# Designing a minibinder for a Halorarius thioredoxin family protein

The target is a thioredoxin family protein from Halorarius.

Target sequence: MTVSLKDFYADWCGPCKTQDPILEELEAEFPDVNFEKVNVDEQQDVANEYQVRSLPTLVVENDDGIVERFVGVTQRDELETALQEAGA

Starting binder: DVEFEEDDDGSVLIRVRRRLSKREMKRIIRRGARLAGITNLIFEDDDDDDDVLDLAAYAVDDDDDDGYRLFMAYEPLGDDRYLYQFKLLKQ

In silico complex, binder last:
Amino acid sequence: MTVSLKDFYADWCGPCKTQDPILEELEAEFPDVNFEKVNVDEQQDVANEYQVRSLPTLVVENDDGIVERFVGVTQRDELETALQEAGA
Amino acid sequence: DVEFEEDDDGSVLIRVRRRLSKREMKRIIRRGARLAGITNLIFEDDDDDDDVLDLAAYAVDDDDDDGYRLFMAYEPLGDDRYLYQFKLLKQ
Repeated sequence: MTVSLKDFYADWCGPCKTQDPILEELEAEFPDVNFEKVNVDEQQDVANEYQVRSLPTLVVENDDGIVERFVGVTQRDELETALQEAGA
Repeated sequence: DVEFEEDDDGSVLIRVRRRLSKREMKRIIRRGARLAGITNLIFEDDDDDDDVLDLAAYAVDDDDDDGYRLFMAYEPLGDDRYLYQFKLLKQ
């Protein structure tokens, strides 16, 4: 089971910078999870595929599909729970 | 207190540092679009909504393949400080 977390962001997005250190902590805790950053300015097709409108948007998914979607700055505890539920 | 920036590709970034209603957001986004020459902005949200985080908009040019899509970020900074960022990103 491959678990990933997509972080949809942009360089102009202030709250995305607040989210970054939270994700860095999780990367250290979950080394087997694929943490992907998706810059909506550069990867518009991916942002449209996931219907992203507000930033940051975080999508936890595994081989079965999307496990959970979060809009806005999301705290460590919620993300940790979703990653564990996805199989991490 | 409303800042407009146009990128080299014609995208528009808007910053507002105060609390906004959804109606105010739409007005400001339309103003930014007009200043940048975007002529057919369409909002996708339902009129009976109170949820400011699901605001969506696009523009499609019938004469040109240029299109725009709205992205937003919102951050309450604490103690009556807010930052709204709206990007009309050229597709």

Every structure and outcome here is a computational prediction, not a measurement.

## Round 1

Q: What happens when the binder changes A to S at position 56, F to L at 71, M to V at 72 and L to Q at 89?

A: It ranks better and becomes the parent sequence. On strand 5, Q89 adds hydrogen bonds to the target's D41 and V40 backbone, so an amide plausibly suits this polar patch better than leucine. On strand 4, L71 keeps target W12 and reaches R53 but leaves V40, A47 and V52. V72 preserves backbone pairing with target R53 and L55. No substitution can be credited alone.

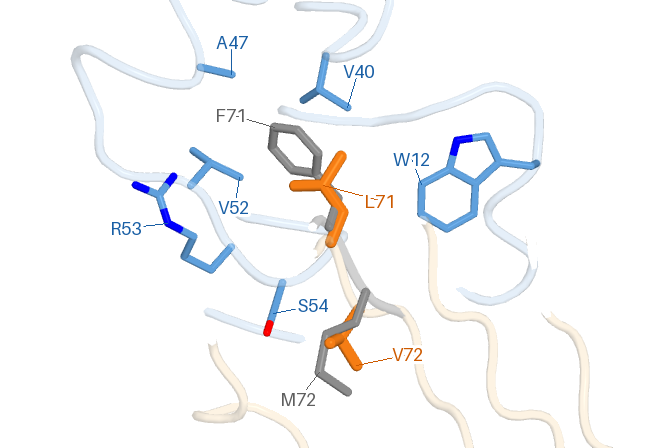
Binder F71 to L and M72 to V near target W12, V40, R53 and S54, with old side chains gray, new ones orange and target residues blue. Only one of the repeated predictions is pictured each time, with dashes for its possible hydrogen bonds; the text goes by what most predictions agree on, which may be fewer bonds.

## Round 2

Q: How does the binder fare with L to N at position 53, R to W at 69 and Q to I at 85?

A: It scores far below the parent sequence. I85, on strand 5, still touches target W12, but its hydrocarbon side chain cannot replace glutamine's hydrogen bonds to the W12 and G14 backbone. Binder E75 also loses its bond to target T18. These losses may outweigh W69 removing a positive charge beside target R53.

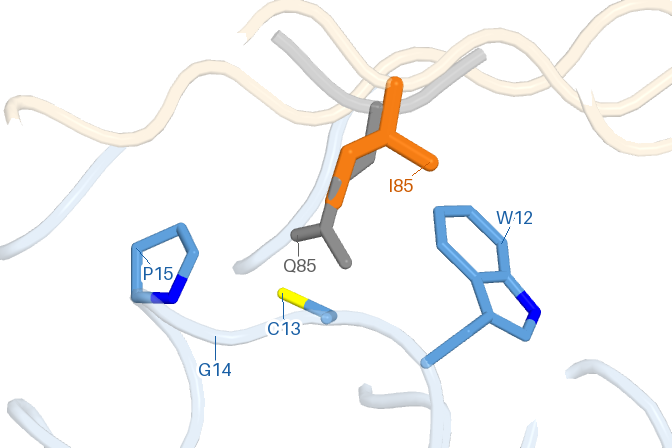
Binder Q85 to I beside target W12, C13, G14 and P15.

## Round 3

Q: What about L to D at position 13, L to I at 70, K to R at 87 and Q to E at 89?

A: The predicted loss is large. E89 trades hydrogen bonds for a negative charge beside target D41, a likely repulsion. R87 lacks lysine's salt bridge to D41, although binder R69 forms one. D13 leaves target W12, and binder V72 loses its backbone pairing with target R53.

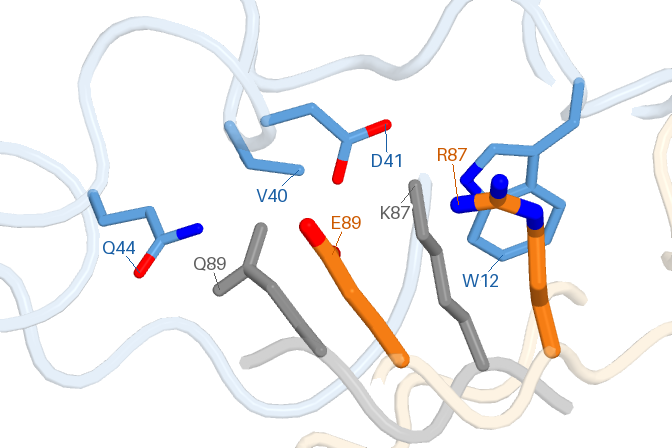
Binder Q89 to E and K87 to R near target W12, D41 and Q44.

## Round 4

Q: What follows from L to V at position 13, L to E at 70, Y to F at 74 and Q to T at 89?

A: The variant ranks far worse, with no reliable placement on the target. In the parent sequence, L13 rests against target W12 and Q89 bonds to target D41, while L70 and Y74 only graze the surface. The cause cannot be singled out.

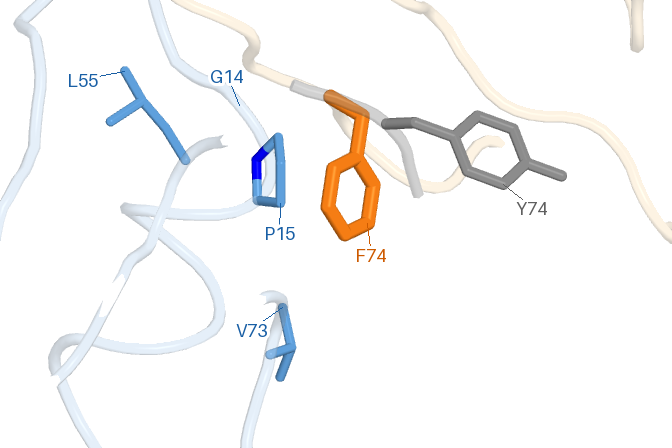
Binder Y74 to F, overlaid on the earlier design's pose, near target G14, P15 and L55.

## Round 5

Q: What comes of S to A at position 56, L to F at 71, V to P at 72 and Q to L at 89?

A: This design scores far below the parent sequence, and its binding position is uncertain. Three substitutions restore starting residues, making P72 the main suspect. Proline has no backbone NH, so it would be expected to disrupt the pairing with target R53 and L55.

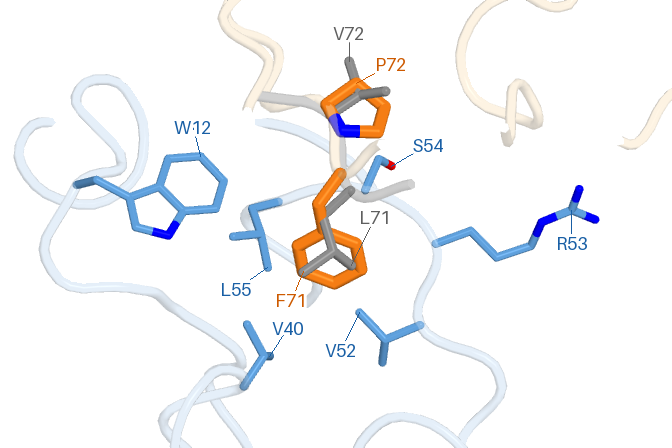
Binder L71 to F and V72 to P near target W12, R53, S54 and L55.

## Round 6

Q: How do A to M at position 73, E to T at 75 and K to H at 90 affect the binder?

A: They bring a large predicted loss and leave the complex unresolved. Binder A73, on strand 4, sits against target C13 and P15, where methionine may not fit. Threonine may also be too short to reproduce E75's hydrogen bond to target T18.

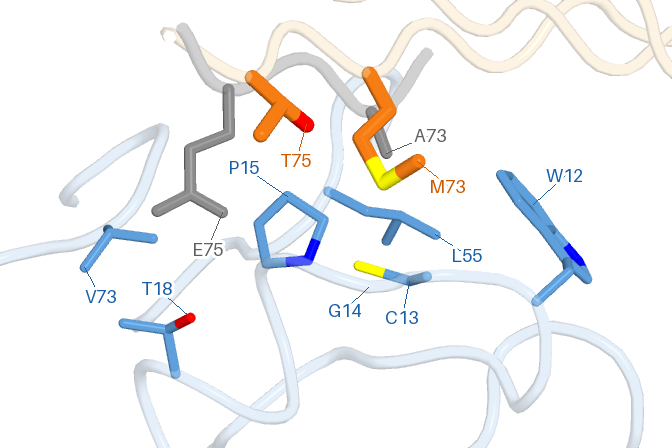
Binder A73 to M and E75 to T near target C13, P15 and T18.

## Round 7

Q: Where does the binder land with Y to L at position 74, E to Y at 75, Q to I at 85 and Q to W at 89?

A: It ranks far worse, without a dependable docked structure. Binder E75, Q85 and Q89 supply hydrogen bonds around target T18, W12 and D41, respectively. Replacing them all with greasier side chains probably sacrifices too much polar complementarity.

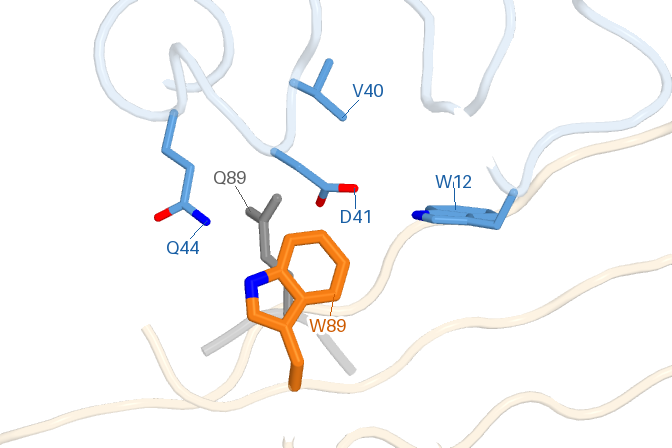
Binder Q89 to W near target W12, V40, D41 and Q44.

## Round 8

Q: What is the effect of D to E at position 7, L to E at 53, D to G at 54 and V to K at 60?

A: The ranking is about level, so the parent sequence stays. Binder positions 7, 54 and 60 make no lasting target contact before or after. In its loop, E53 still touches target V71 but loses the backbone bond to target S54, which seems dispensable here.

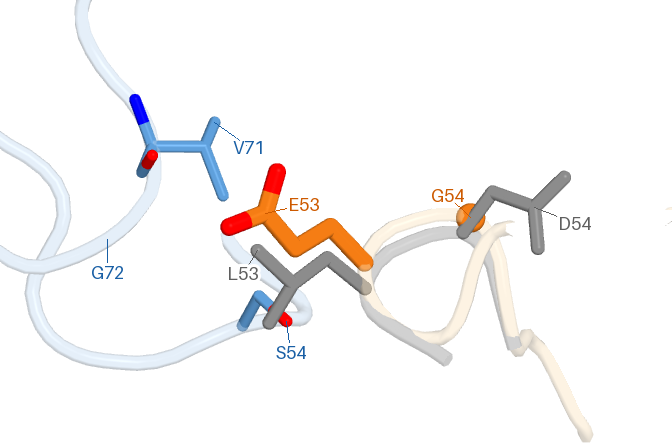
Binder L53 to E and D54 to G near target S54, V71 and G72.

## Round 9

Q: What happens with L to W at position 13, L to V at 53, R to W at 69 and A to M at 73?

A: The variant scores far below the parent sequence and cannot be docked convincingly. As in round 6, M73 may crowd target C13 and P15. The bulky binder tryptophans, near target W12 and R53, could also contribute.

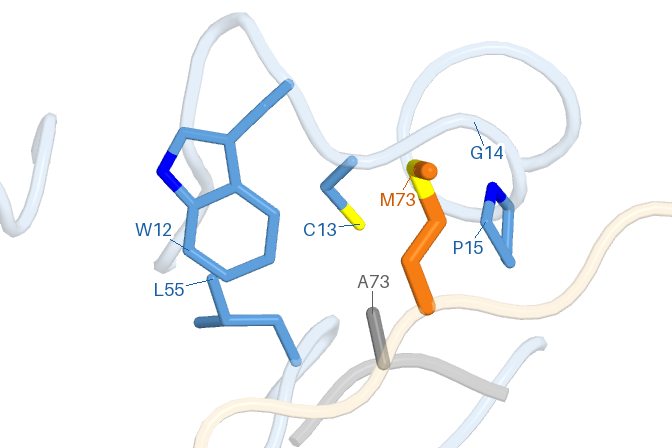
Binder A73 to M near target W12, C13, P15 and L55.

## Round 10

Q: What do L to F at position 70, L to R at 71, Q to H at 85 and Q to H at 91 do?

A: The result is a large predicted loss, with no trustworthy binding mode. R71 puts a positive charge where leucine meets target W12 and R53, probably a poor match. The histidines also replace glutamines that bond to the target's W12 and G14 backbone and to N48.

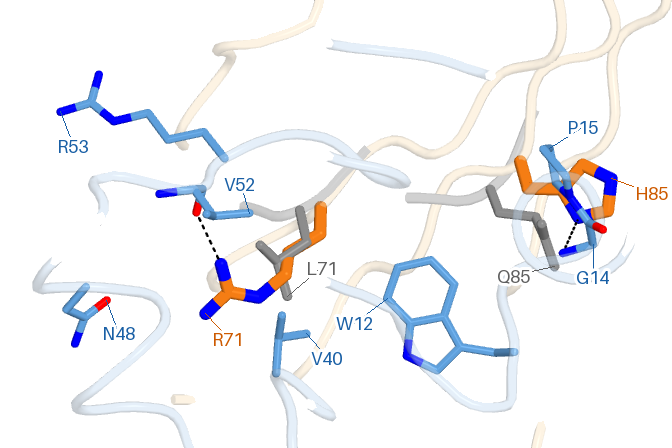
Binder L71 to R and Q85 to H near target W12, G14, V40 and R53.

## Round 11

Q: How does the binder respond to L to A at position 13, L to F at 53 and L to F at 71?

A: It roughly ties with the parent sequence, which is kept. F71 extends to target V40, V52 and L55, and F53 adds target G72, while A13 loses target W12. These shifts may offset one another.

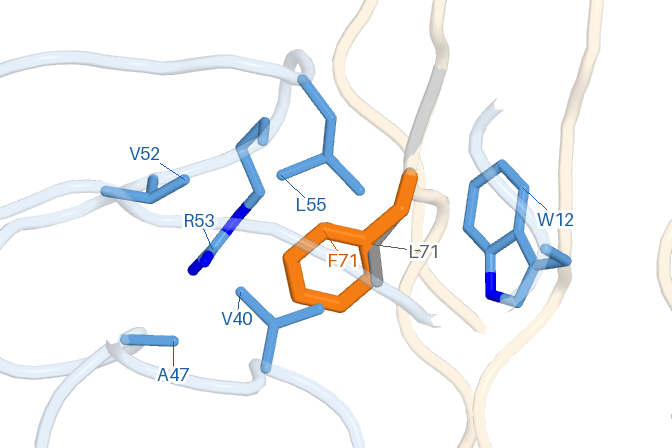
Binder L71 to F among target W12, V40, V52, R53 and L55.

## Round 12

Q: What about Y to V at position 74, Q to Y at 85, Q to T at 89 and K to H at 90?

A: There is little predicted change, and none is carried forward. Y85 gives up hydrogen bonds but lies against target W12, G14 and P15, so its ring may compensate. T89 bonds to target Q44 instead of V40 and D41, and H90 keeps the backbone bond to Q44.

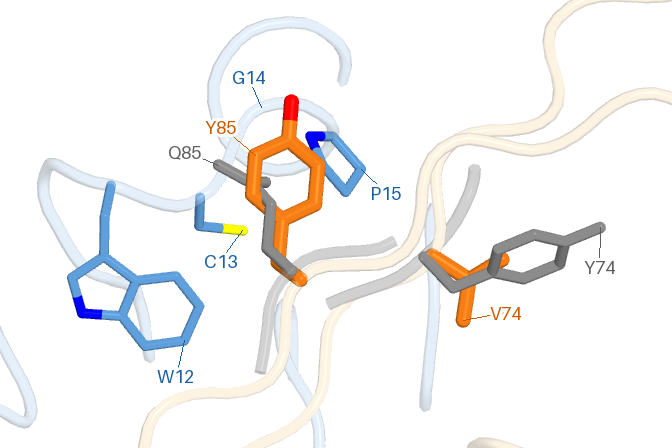
Binder Q85 to Y and Y74 to V near target W12, G14 and P15.

## Round 13

Q: What follows from L to M at position 13, R to E at 69, L to F at 71 and Q to D at 89?

A: The design ranks far worse, even though E69 gains a salt bridge to target R53 and both M13 and F71 touch target W12. Like E89 in round 3, D89 places an acid next to target D41, again suggesting repulsion.

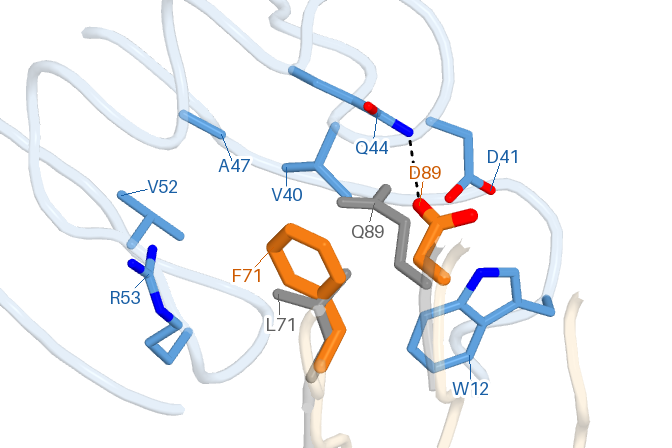
Binder L71 to F and Q89 to D near target W12, V40, D41 and Q44.

## Round 14

Q: How does the binder fare with M to A at position 25, L to Q at 53 and Y to V at 74?

A: It scores above the parent sequence and replaces it. Q53 keeps leucine's contacts with target S54 and V71, and its amide adds a hydrogen bond to S54, a plausible source of the gain. Helical A25 makes no lasting contact and V74 only brushes target P15 and L55, though either could act indirectly.

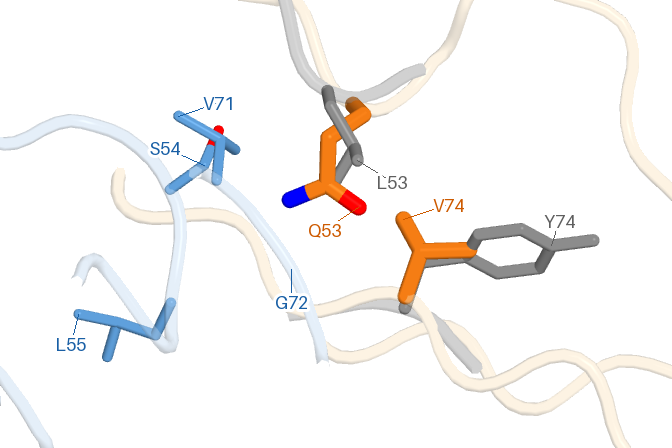
Binder L53 to Q and Y74 to V near target S54, L55 and V71.

## Round 15

Q: What comes of R to Y at position 17, Q to L at 53, L to I at 55 and Q to R at 89?

A: This is a predicted loss. L53 drops the side-chain bond to target S54. R89 still bonds to the target's V40 backbone but no longer to D41, and binder K87 and K90 lose their links to target D41 and Q44. The thinner polar network may be responsible.

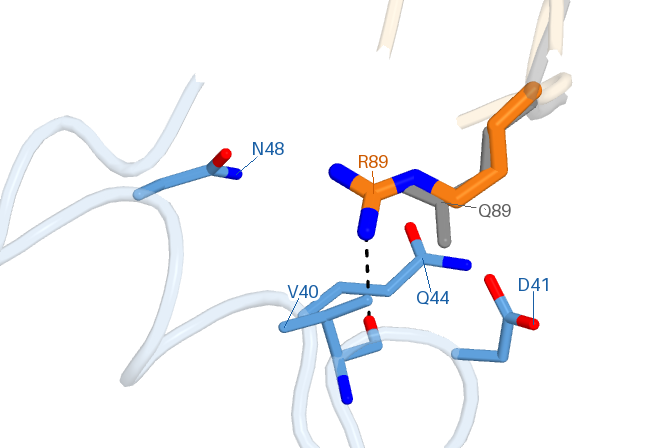
Binder Q89 to R near target V40, D41, Q44 and N48.

## Round 16

Q: What happens with R to T at position 15, R to Y at 17, D to E at 48 and D to K at 54?

A: The variant ranks better and becomes the parent sequence. None of the new residues touches the target consistently, and the old R15 only skims target W12. Binder E75 settles against target T18 while A73 leaves target C13. The contacts do not explain the gain.

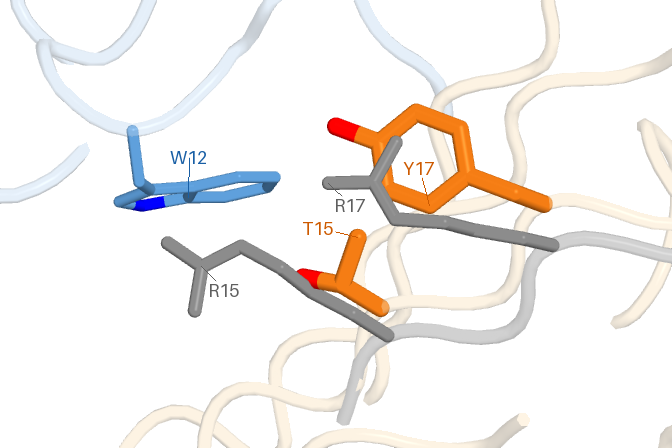
Binder R15 to T and R17 to Y, shown with target W12.

## Round 17

Q: What is the effect of L to F at position 71, Q to R at 89 and Q to L at 91?

A: It scores about even with the parent sequence, which stays. F71 adds target V40, and R89 takes over binder K87's salt bridge to target D41. Those contacts may balance the lost bonds from binder positions 90 and 91 to target Q44 and N48.

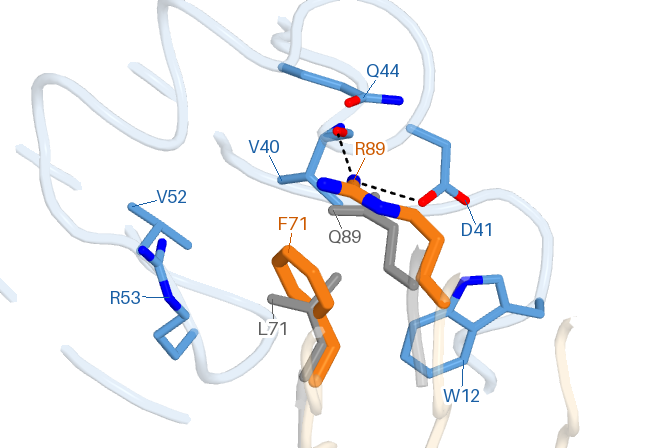
Binder L71 to F and Q89 to R near target W12, V40, D41 and Q44.

## Round 18

Q: Where do T to R at position 15, V to M at 72, E to Y at 75 and Q to R at 89 leave the binder?

A: It ranks far worse. M72 keeps the backbone pairing and Y75 still bonds to target T18. However, R89 forms neither a hydrogen bond nor a salt bridge with target D41, and binder Q53 loses its backbone bond to target S54 and its contact with V71. These shifts only partly explain so large a drop.

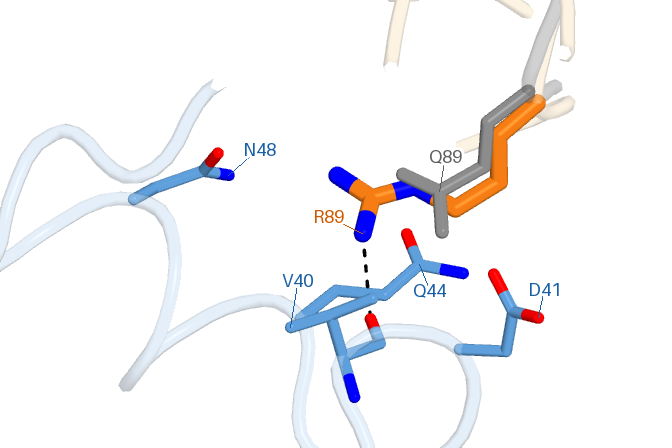
Binder Q89 to R beside target V40, D41, Q44 and N48.

## What the target wants

The best design combines the substitutions from rounds 1, 14 and 16. It ranks far better than the start, and its interface is predicted with confidence.

Final binder: DVEFEEDDDGSVLITVYRRLSKREAKRIIRRGARLAGITNLIFEDDDEDDDVQKLSAYAVDDDDDDGYRLLVAVEPLGDDRYLYQFKLQKQ

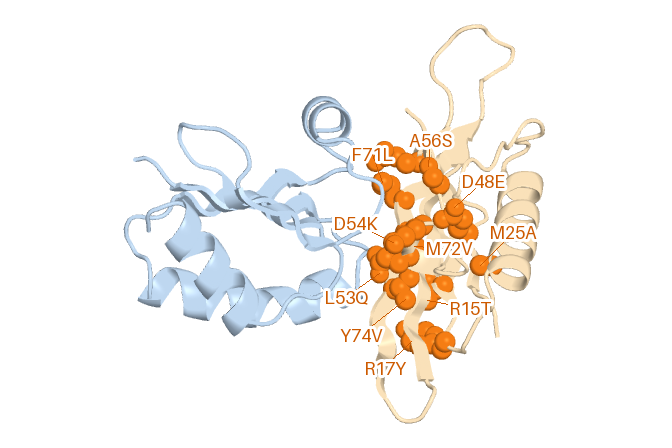
The final complex, with the target pale blue, the binder pale orange and side chains that differ from the start as orange spheres.

The predictions favor a binder strand that pairs with the target's R53 and L55 backbone through position 72, here valine. Beside it, they favor hydrophobic leucine or phenylalanine at 71 against target W12, small alanine at 73 against P15, and glutamate at 75 reaching T18. Binder L13 and K87 also flank target W12, with the lysine bridging to D41.

Glutamines suit the polar edges: binder position 53 at target S54, 85 at the W12 and G14 backbone, and 89 at V40 and D41. Tyrosine at 85 and threonine at 89 appear tolerable, while arginine at 89 gives mixed results.

The predictions argue against acids at binder position 89, proline at 72, methionine at 73, arginine at 71 and isoleucine at 85. Each appears only alongside other substitutions, so these cautions remain inferences.